# Interface replacements in a nanobody against a bacterial MaoC-like domain-containing protein

Target, the MaoC-like domain-containing protein: MAKYYEDFQVGQEWTSPGRTITEADVTAFAMLSGDWDEIHTNEEFSKQESAYKTRIAHGMLGLSLVEGLKKRIPAFADARYIASLEWNWKFTGPILIGDTVHVKFSITKMRESKSRSDRGIIWEGGHMINQRGEVVQEGEHSLMIWRRPK

Starting binder, a 123-residue nanobody (VHH): QVQLQESGGGLVQPGGSLRLSCAASGFTFSLFSMGWVRQAPGEGREWVSAIFAEGDIAYYADSVKGRFTIARDNVKNTLYLLMDSLKSDDTAVYYCARLRFLNFRSLEYVDYWGQGTQVTVSS

Folding the sequences together gives this model.
């Protein structure tokens, strides 16, 4: 069932399903993005030269999965978004190959459009959390969303 | 309307224990992250602990880690803070807080505050 601006409440929280990050995911993201940095692709280099001592996933791969995991929550999958506006996002820890991550979402702020009565803006907060309970990425995403039609 | 009512504060000697409670009403408690924030005399408010809506993951200030435990009962709509091994530095007013977003670096996302309960640790 379609979800509109009025169907969300500031402070409400959801949890996505988990998703395991594989070597194939990292390779596919390197192929798509062109980011072949050795910290993502070369285990021996990473053991010796990286602060993390093993390969890590691209930070941007993690952020891309936030949107994918969001769409596995019915409230967000059914939401009638107009446009993504801004990400304010922090990469606070690594994602290792084999980690399972999930995302806790909340509505941090909402505002009706002053110039257009048919839409509003929602700020969605997010925490990407690994199987050890550590937050590895977090921040806010603002989006324009339709108000309920009459 | 949202109401947060703290209880369980008091005077205790160093090394003692207290259990703070926060009774919540006027909202669906189980859908919101919650936290404890304290304010010592003459100081600003600072994070003590916070917990996600599901109660599965909690965070603690370094100064209280290993001594304090946050918990929530989503059936009774109550947030708890179990404080062990209390020190004089723990003397403060302790506030229950409802969070629109759990961000342990900022208080900007607290949308409702309780009235606070005084904890005094004195020899």
């Amino acid at each position: 069932m379609a979800k509109y601006y009025e169907d969300f409440q500031v402070g409400q929280e959801w949890t996505s399903p988990g998703r395991t990050i594989t070597e194939a995911d990292v390779t596919a993201f390197a192929m798509l993005s062109g980011d072949w940095d050795e910290i993502h692709t070369n285990e021996e280099f990473s053991k010796q030269e990286s602060a993390y001592k093993t390969r890590i996933a691209h930070g941007m791969l993690g952020l891309s999965l936030v949107e994918g995991l969001k769409k596995r929550i019915p409230a967000f999958a059914d939401a009638r978004y107009i446009a993504s506006l801004e990400w304010n996002w922090k990469f606070t820890g690594p994602i290792l190959i084999g980690d399972t991550v999930h995302v806790k979402f909340s509505i941090t702020k909402m505002r009706e459009s002053k110039s257009r009565s048919d839409r509003g803006i929602i700020w969605e907060g997010g925490h990407m959390i690994n199987q050890r309970g550590e937050v590895v990425q977090e921040g806010e995403h603002s989006l324009m969303i339709w108000r309920r039609p009459k | 309307q949202v109401q947060l009512q703290e209880s369980g504060g008091g005077l205790v000697q160093p090394g003692g224990s207290l259990r703070l409670s926060c009774a919540a009403s006027g909202f669906t408690f189980s859908l919101f992250s919650m936290g404890w924030v304290r304010q010592a005399p003459g100081e600003g408010r600072e994070w003590v602990s916070a917990i996600f809506a599901e109660g599965d993951i909690a965070y603690y200030a370094d100064s209280v880690k290993g001594r304090f435990t946050i918990a929530r009962d989503n059936v009774k709509n109550t947030l708890y803070l179990l404080m062990d091994s209390l020190k004089s530095d723990d003397t403060a007013v302790y506030y229950c807080a409802r969070l629109r977003f759990l961000n342990f670096r900022s208080l900007e996302y607290v949308d409702y505050w309780g009235q606070g309960t005084q904890v005094t640790v004195s020899s």

The site lay mainly on the target's β-strands. The binder's CDR1 hydrogen-bonded to target E13, while CDR2 met target E13, T15, K104, H127, I129 and V135. CDR3 covered the surface around target T108 and G125–H127 and reached target E138 and E140. Residues are numbered sequentially along each chain, not by an antibody scheme.

All structures and outcomes were computed rather than measured, each effect coming from a comparison of predicted interfaces. Every mutant was built on and compared with the template, the best design at that point.

## 1. F52A+A53R

F52A+A53R sharply lowered predicted affinity, and the starting design remained the template. Binder F52 had rested against target K104, H127 and I129, with binder A53 close against target E13. The mutant could not be placed reliably. Losing the aromatic ring or crowding arginine into an alanine-sized space could each have been responsible.

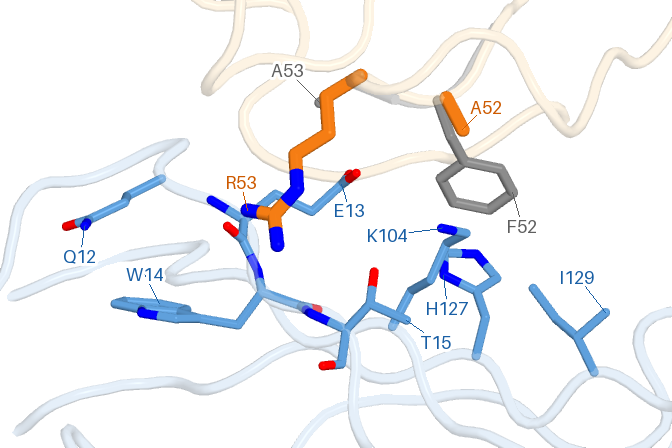
F52A+A53R laid onto the template's pose near target E13, K104, H127 and I129, with old side chains gray, new ones orange and target residues blue. Dashes in these pictures mark polar contacts in a single prediction; the discussion ignores those that don't recur across predictions.

## 2. L31R

The L31R replacement was essentially neutral for predicted affinity and was not kept. Binder position 31 retained its backbone-to-backbone hydrogen bond with target E13, an interaction that needs no particular side chain. Arginine added a hydrogen bond to the backbone of the same target residue, without evident benefit.

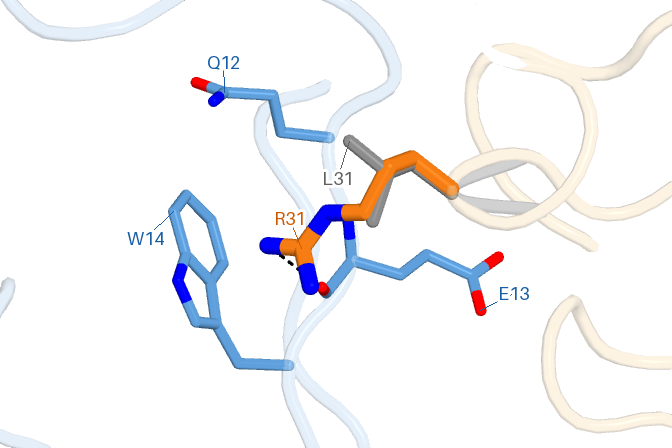
L31R beside target Q12, E13 and W14.

## 3. D56S+R100K

The D56S+R100K form performed far worse than the template in the prediction and was discarded. Binder D56 had formed a salt bridge with target K104, and binder R100 had touched target V10 and hydrogen-bonded to target S106 and T108. No dependable binding mode emerged. Serine removed the charge pairing and lysine lacks arginine's guanidinium group, but their effects could not be separated.

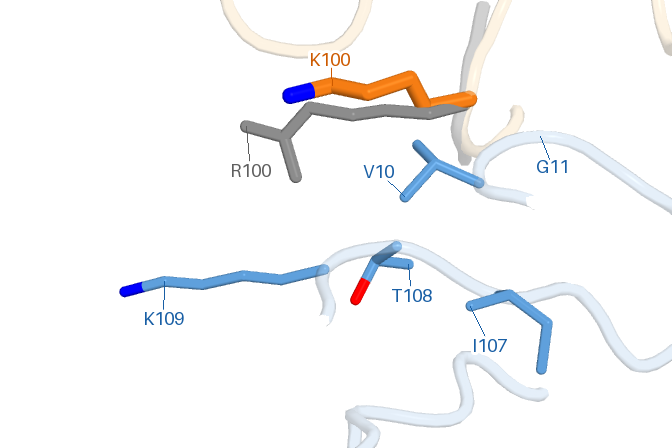
R100K near target V10, G11 and T108.

## 4. A53S+E54Q

With A53S+E54Q swapped in, the nanobody became a stronger predicted binder and the new template. Binder S53 kept alanine's contacts with target E13 and added a hydrogen bond through its hydroxyl. Binder Q54 still hydrogen-bonded to target T15, while a hydrogen bond replaced the salt bridge with target K104. The added bond to target E13 plausibly helped, although neither replacement was tested alone.

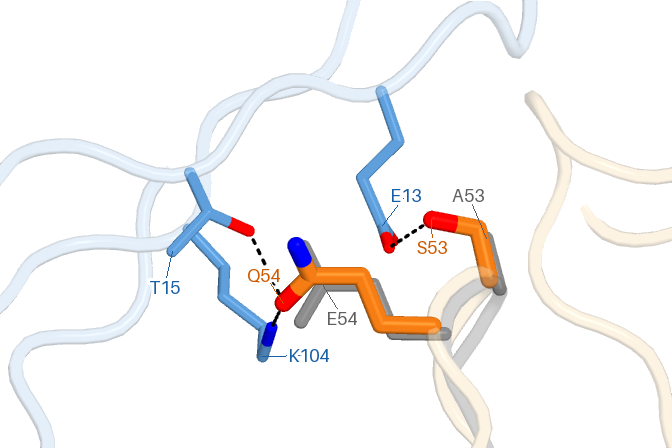
A53S+E54Q with target E13, T15 and K104.

## 5. F101I+Y109N

The model indicated that F101I+Y109N greatly weakened the interface, so the template stood. Binder F101 had lain across target T108, G125, G126 and H127, where the glycines leave backbone accessible to a flat ring. Binder Y109 had contacted target T108 and E140 in the starting complex. The mutant's placement was uncertain, perhaps because both replacements removed aromatic surface.

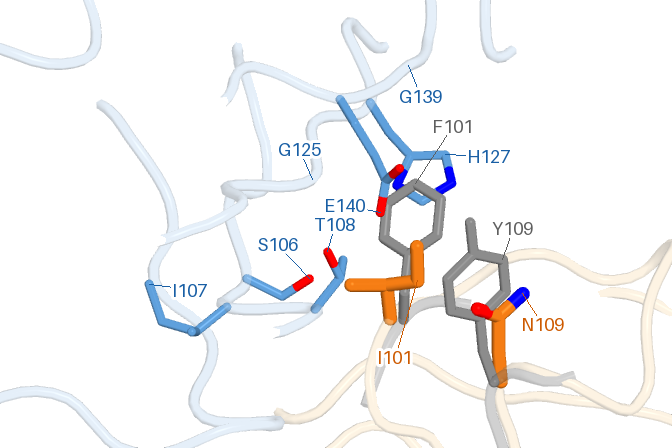
F101I+Y109N laid onto the template's pose near target T108, G125, H127 and E140.

## 6. Q54G

After Q54G, predicted affinity worsened, and glutamine was retained. Binder Q54 had hydrogen-bonded to target T15 and K104, whereas glycine made no persistent contact with the target. Losing those bonds was the likely cause, and a more flexible CDR2 may have added to the cost.

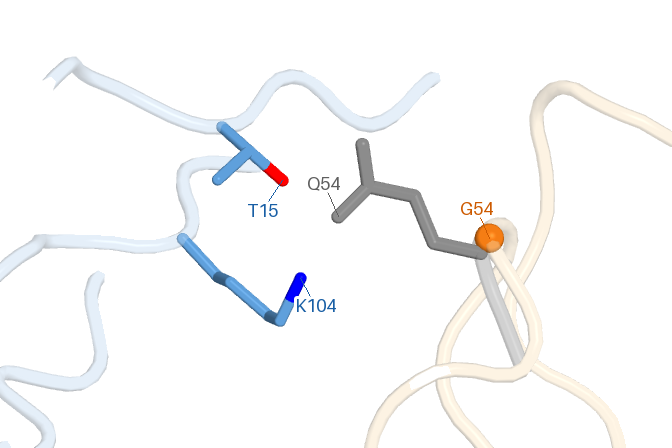
Q54G opposite target T15 and K104.

## 7. L31Q+F32M

The L31Q+F32M pair enhanced predicted affinity and was carried forward. Binder Q31 preserved the main-chain hydrogen bond with target E13, and binder M32 leaned on target G11 as phenylalanine had. Glutamine is more polar than leucine and methionine more pliable than phenylalanine, but the unchanged contacts did not explain the gain.

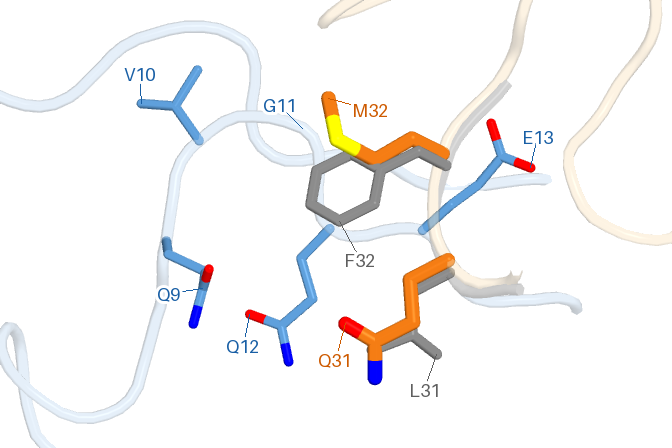
L31Q+F32M alongside target G11, Q12 and E13.

## 8. Y59L+F101S

Against the target, the Y59L+F101S form was computed to perform far below the template and was dropped. Binder Y59 had touched target V135, and binder F101 had covered the target patch around G125 and G126. The model found no convincing arrangement for the mutant. A small, polar serine would cover that patch poorly, though the loss of tyrosine may also have mattered.

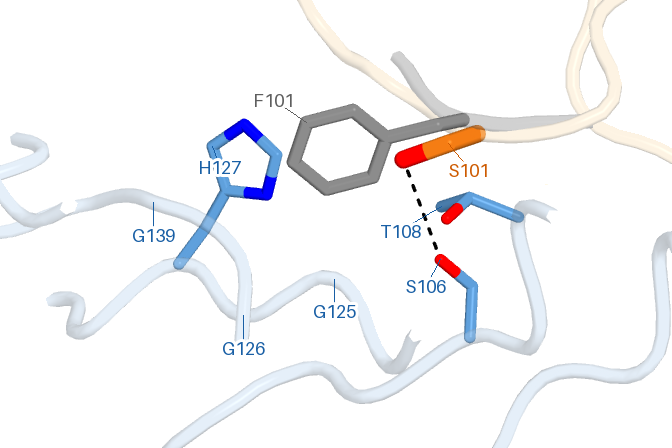
F101S with target T108, G125, G126 and H127.

## 9. R100V

With R100V in place, the nanobody was predicted to bind much like the template, which kept its arginine. Valine maintained contact with target V10 and T108 and also reached target G11. The hydrogen bond to the target T108 backbone disappeared, but valine's own backbone bonded to target S106, and binder Y59 bonded to the backbone of target G133. These exchanges apparently balanced, suggesting that a positive charge was dispensable here.

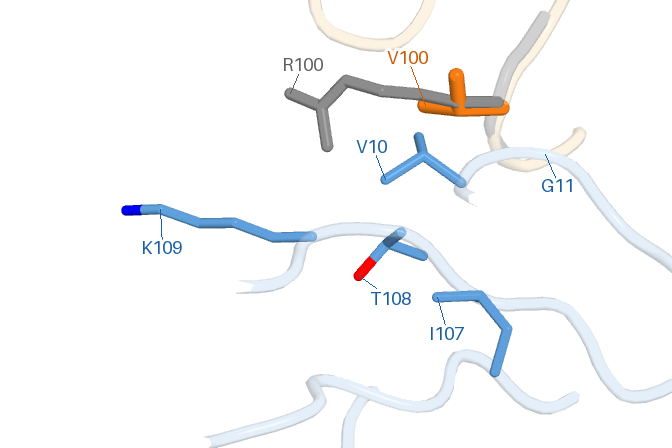
R100V beside target V10, G11 and T108.

## 10. R100F+F101I

In the model, R100F+F101I severely weakened the interface, and neither replacement was kept. Binder R100 and F101 had both contacted target T108, and the mutant's position was too uncertain to assign new contacts. Branched isoleucine may fit the flat glycine patch poorly, consistent with mutants 5 and 8, but a bulky ring at binder position 100 could also have interfered.

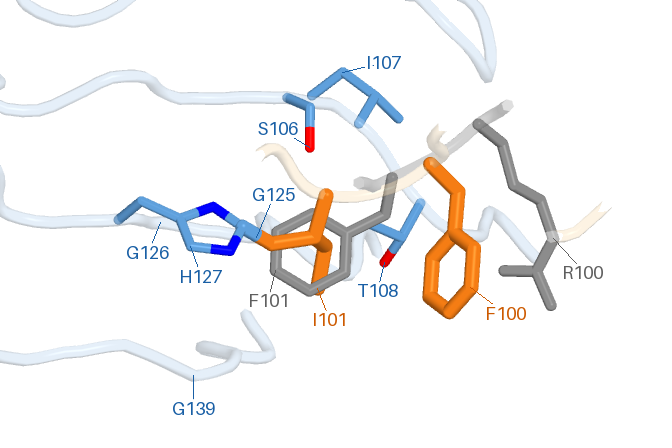
R100F+F101I near target S106, T108, G125 and H127.

## 11. F52L+R105K

Predicted affinity fell steeply with F52L+R105K, leaving the template unchanged. Binder F52 had lain against target K104, H127 and I129, and binder R105 had formed a salt bridge with target E138. Although the replacements preserved hydrophobicity and charge, respectively, no trustworthy complex resulted. Together with mutant 1, this hinted that binder position 52 needed a ring, without isolating the effect.

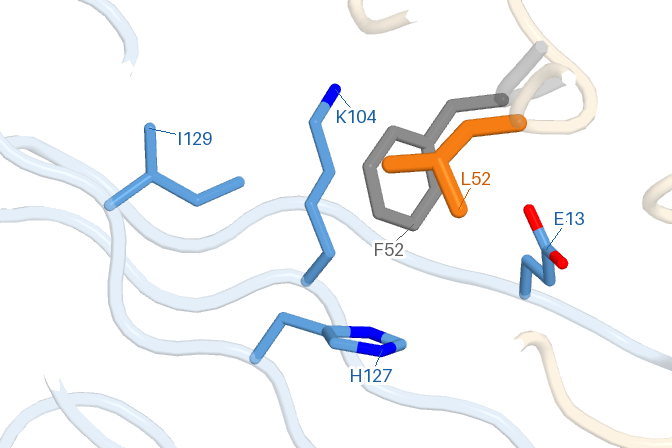
F52L among target E13, K104, H127 and I129.

## 12. R105H

The R105H replacement had little effect on predicted affinity and was not adopted. Histidine made no lasting target contact, giving up the salt bridge with target E138 but also removing a positive charge from beside target K90. The lost attraction and the relieved repulsion may have cancelled, or both may have been minor.

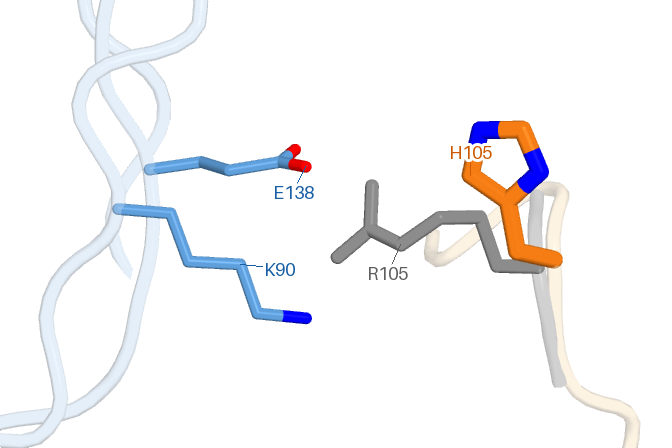
R105H with target K90 and E138.

## 13. S53T

The S53T form fared far worse than the template in the model, so serine stayed. Binder S53 had fitted against target E13, hydrogen-bonding through both backbone and side chain. Threonine retains the hydroxyl, yet the mutant had no well-defined position on the target. Its extra methyl group probably crowded this close contact or disturbed the loop's shape.

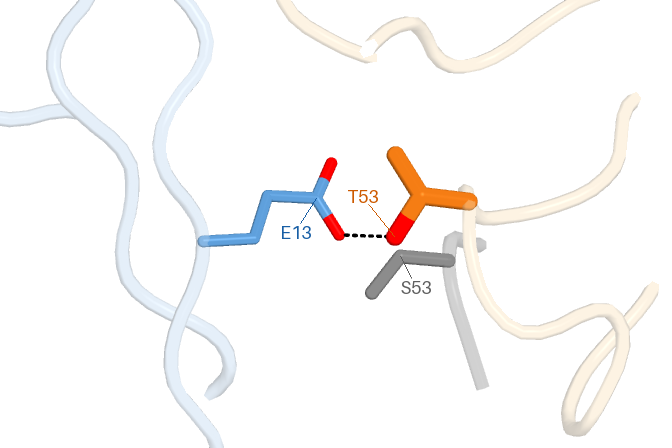
S53T next to target E13.

## 14. I57P+R100S

Swapping in I57P+R100S gave a much weaker predicted binder, which was set aside. Binder I57 had made a hydrophobic contact with target I129, and binder R100 had met target V10 and T108. The new contacts could not be modelled with confidence. Proline may have distorted CDR2, and serine offers less packing surface than either arginine or the tolerated valine.

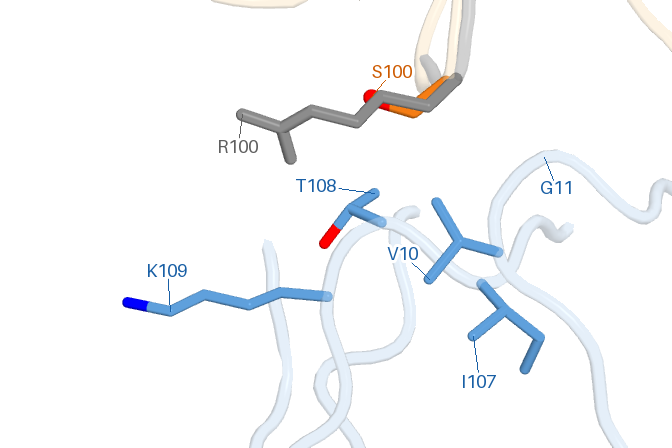
R100S near target V10, G11 and T108.

## 15. F52Y

According to the model, F52Y strengthened the interface, and the mutant became the template. Binder Y52 kept its ring against target K104 and I129, touched target E13, and hydrogen-bonded to target H127 where phenylalanine had only packed. Elsewhere, binder Y59 gained a hydrogen bond to the target G133 backbone, and binder F101 gained contact with target S106. The hydroxyl appeared to suit this partly polar surface while preserving the aromatic fit.

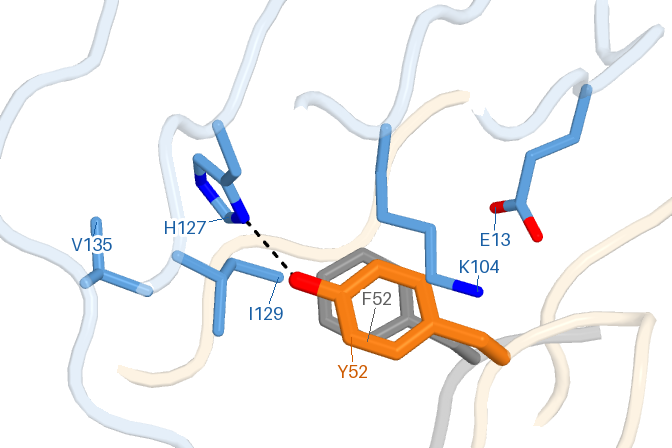
F52Y among target E13, K104, H127 and I129.

## Resulting design and target preferences

Best design overall: QVQLQESGGGLVQPGGSLRLSCAASGFTFSQMSMGWVRQAPGEGREWVSAIYSQGDIAYYADSVKGRFTIARDNVKNTLYLLMDSLKSDDTAVYYCARLRFLNFRSLEYVDYWGQGTQVTVSS

This design carried L31Q+F32M+F52Y+A53S+E54Q. It was predicted to bind far better than the starting nanobody, with moderate confidence in the modelled interface.

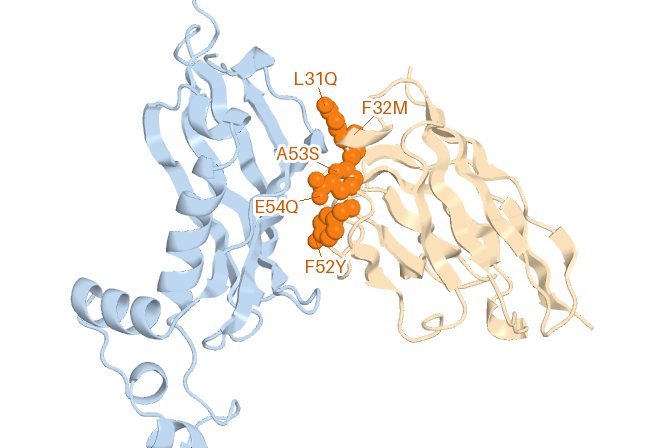
The final complex, with the target pale blue, the binder pale orange and side chains that differ from the start as orange spheres.

The predictions favored a CDR2 matched to the polar target residues E13, T15, K104 and H127. This meant tyrosine at binder position 52, a small serine at 53 and a hydrogen-bonding side chain such as glutamine at 54, with binder D56 paired to target K104. In CDR3, they favored keeping the flat ring of binder F101 over target G125 and G126, although that residue was only ever replaced alongside another. CDR1 held target E13 through binder S33 and the backbone of position 31, and glutamine and methionine at binder positions 31 and 32 were preferred as a pair.

Positive charge appeared optional at binder positions 100 and 105, which tolerated valine and histidine, respectively. The predictions argued most directly against threonine at binder position 53 and glycine at 54. Less directly, the paired replacements counselled against proline at binder position 57 and against removing the aromatic rings at 52 and 101.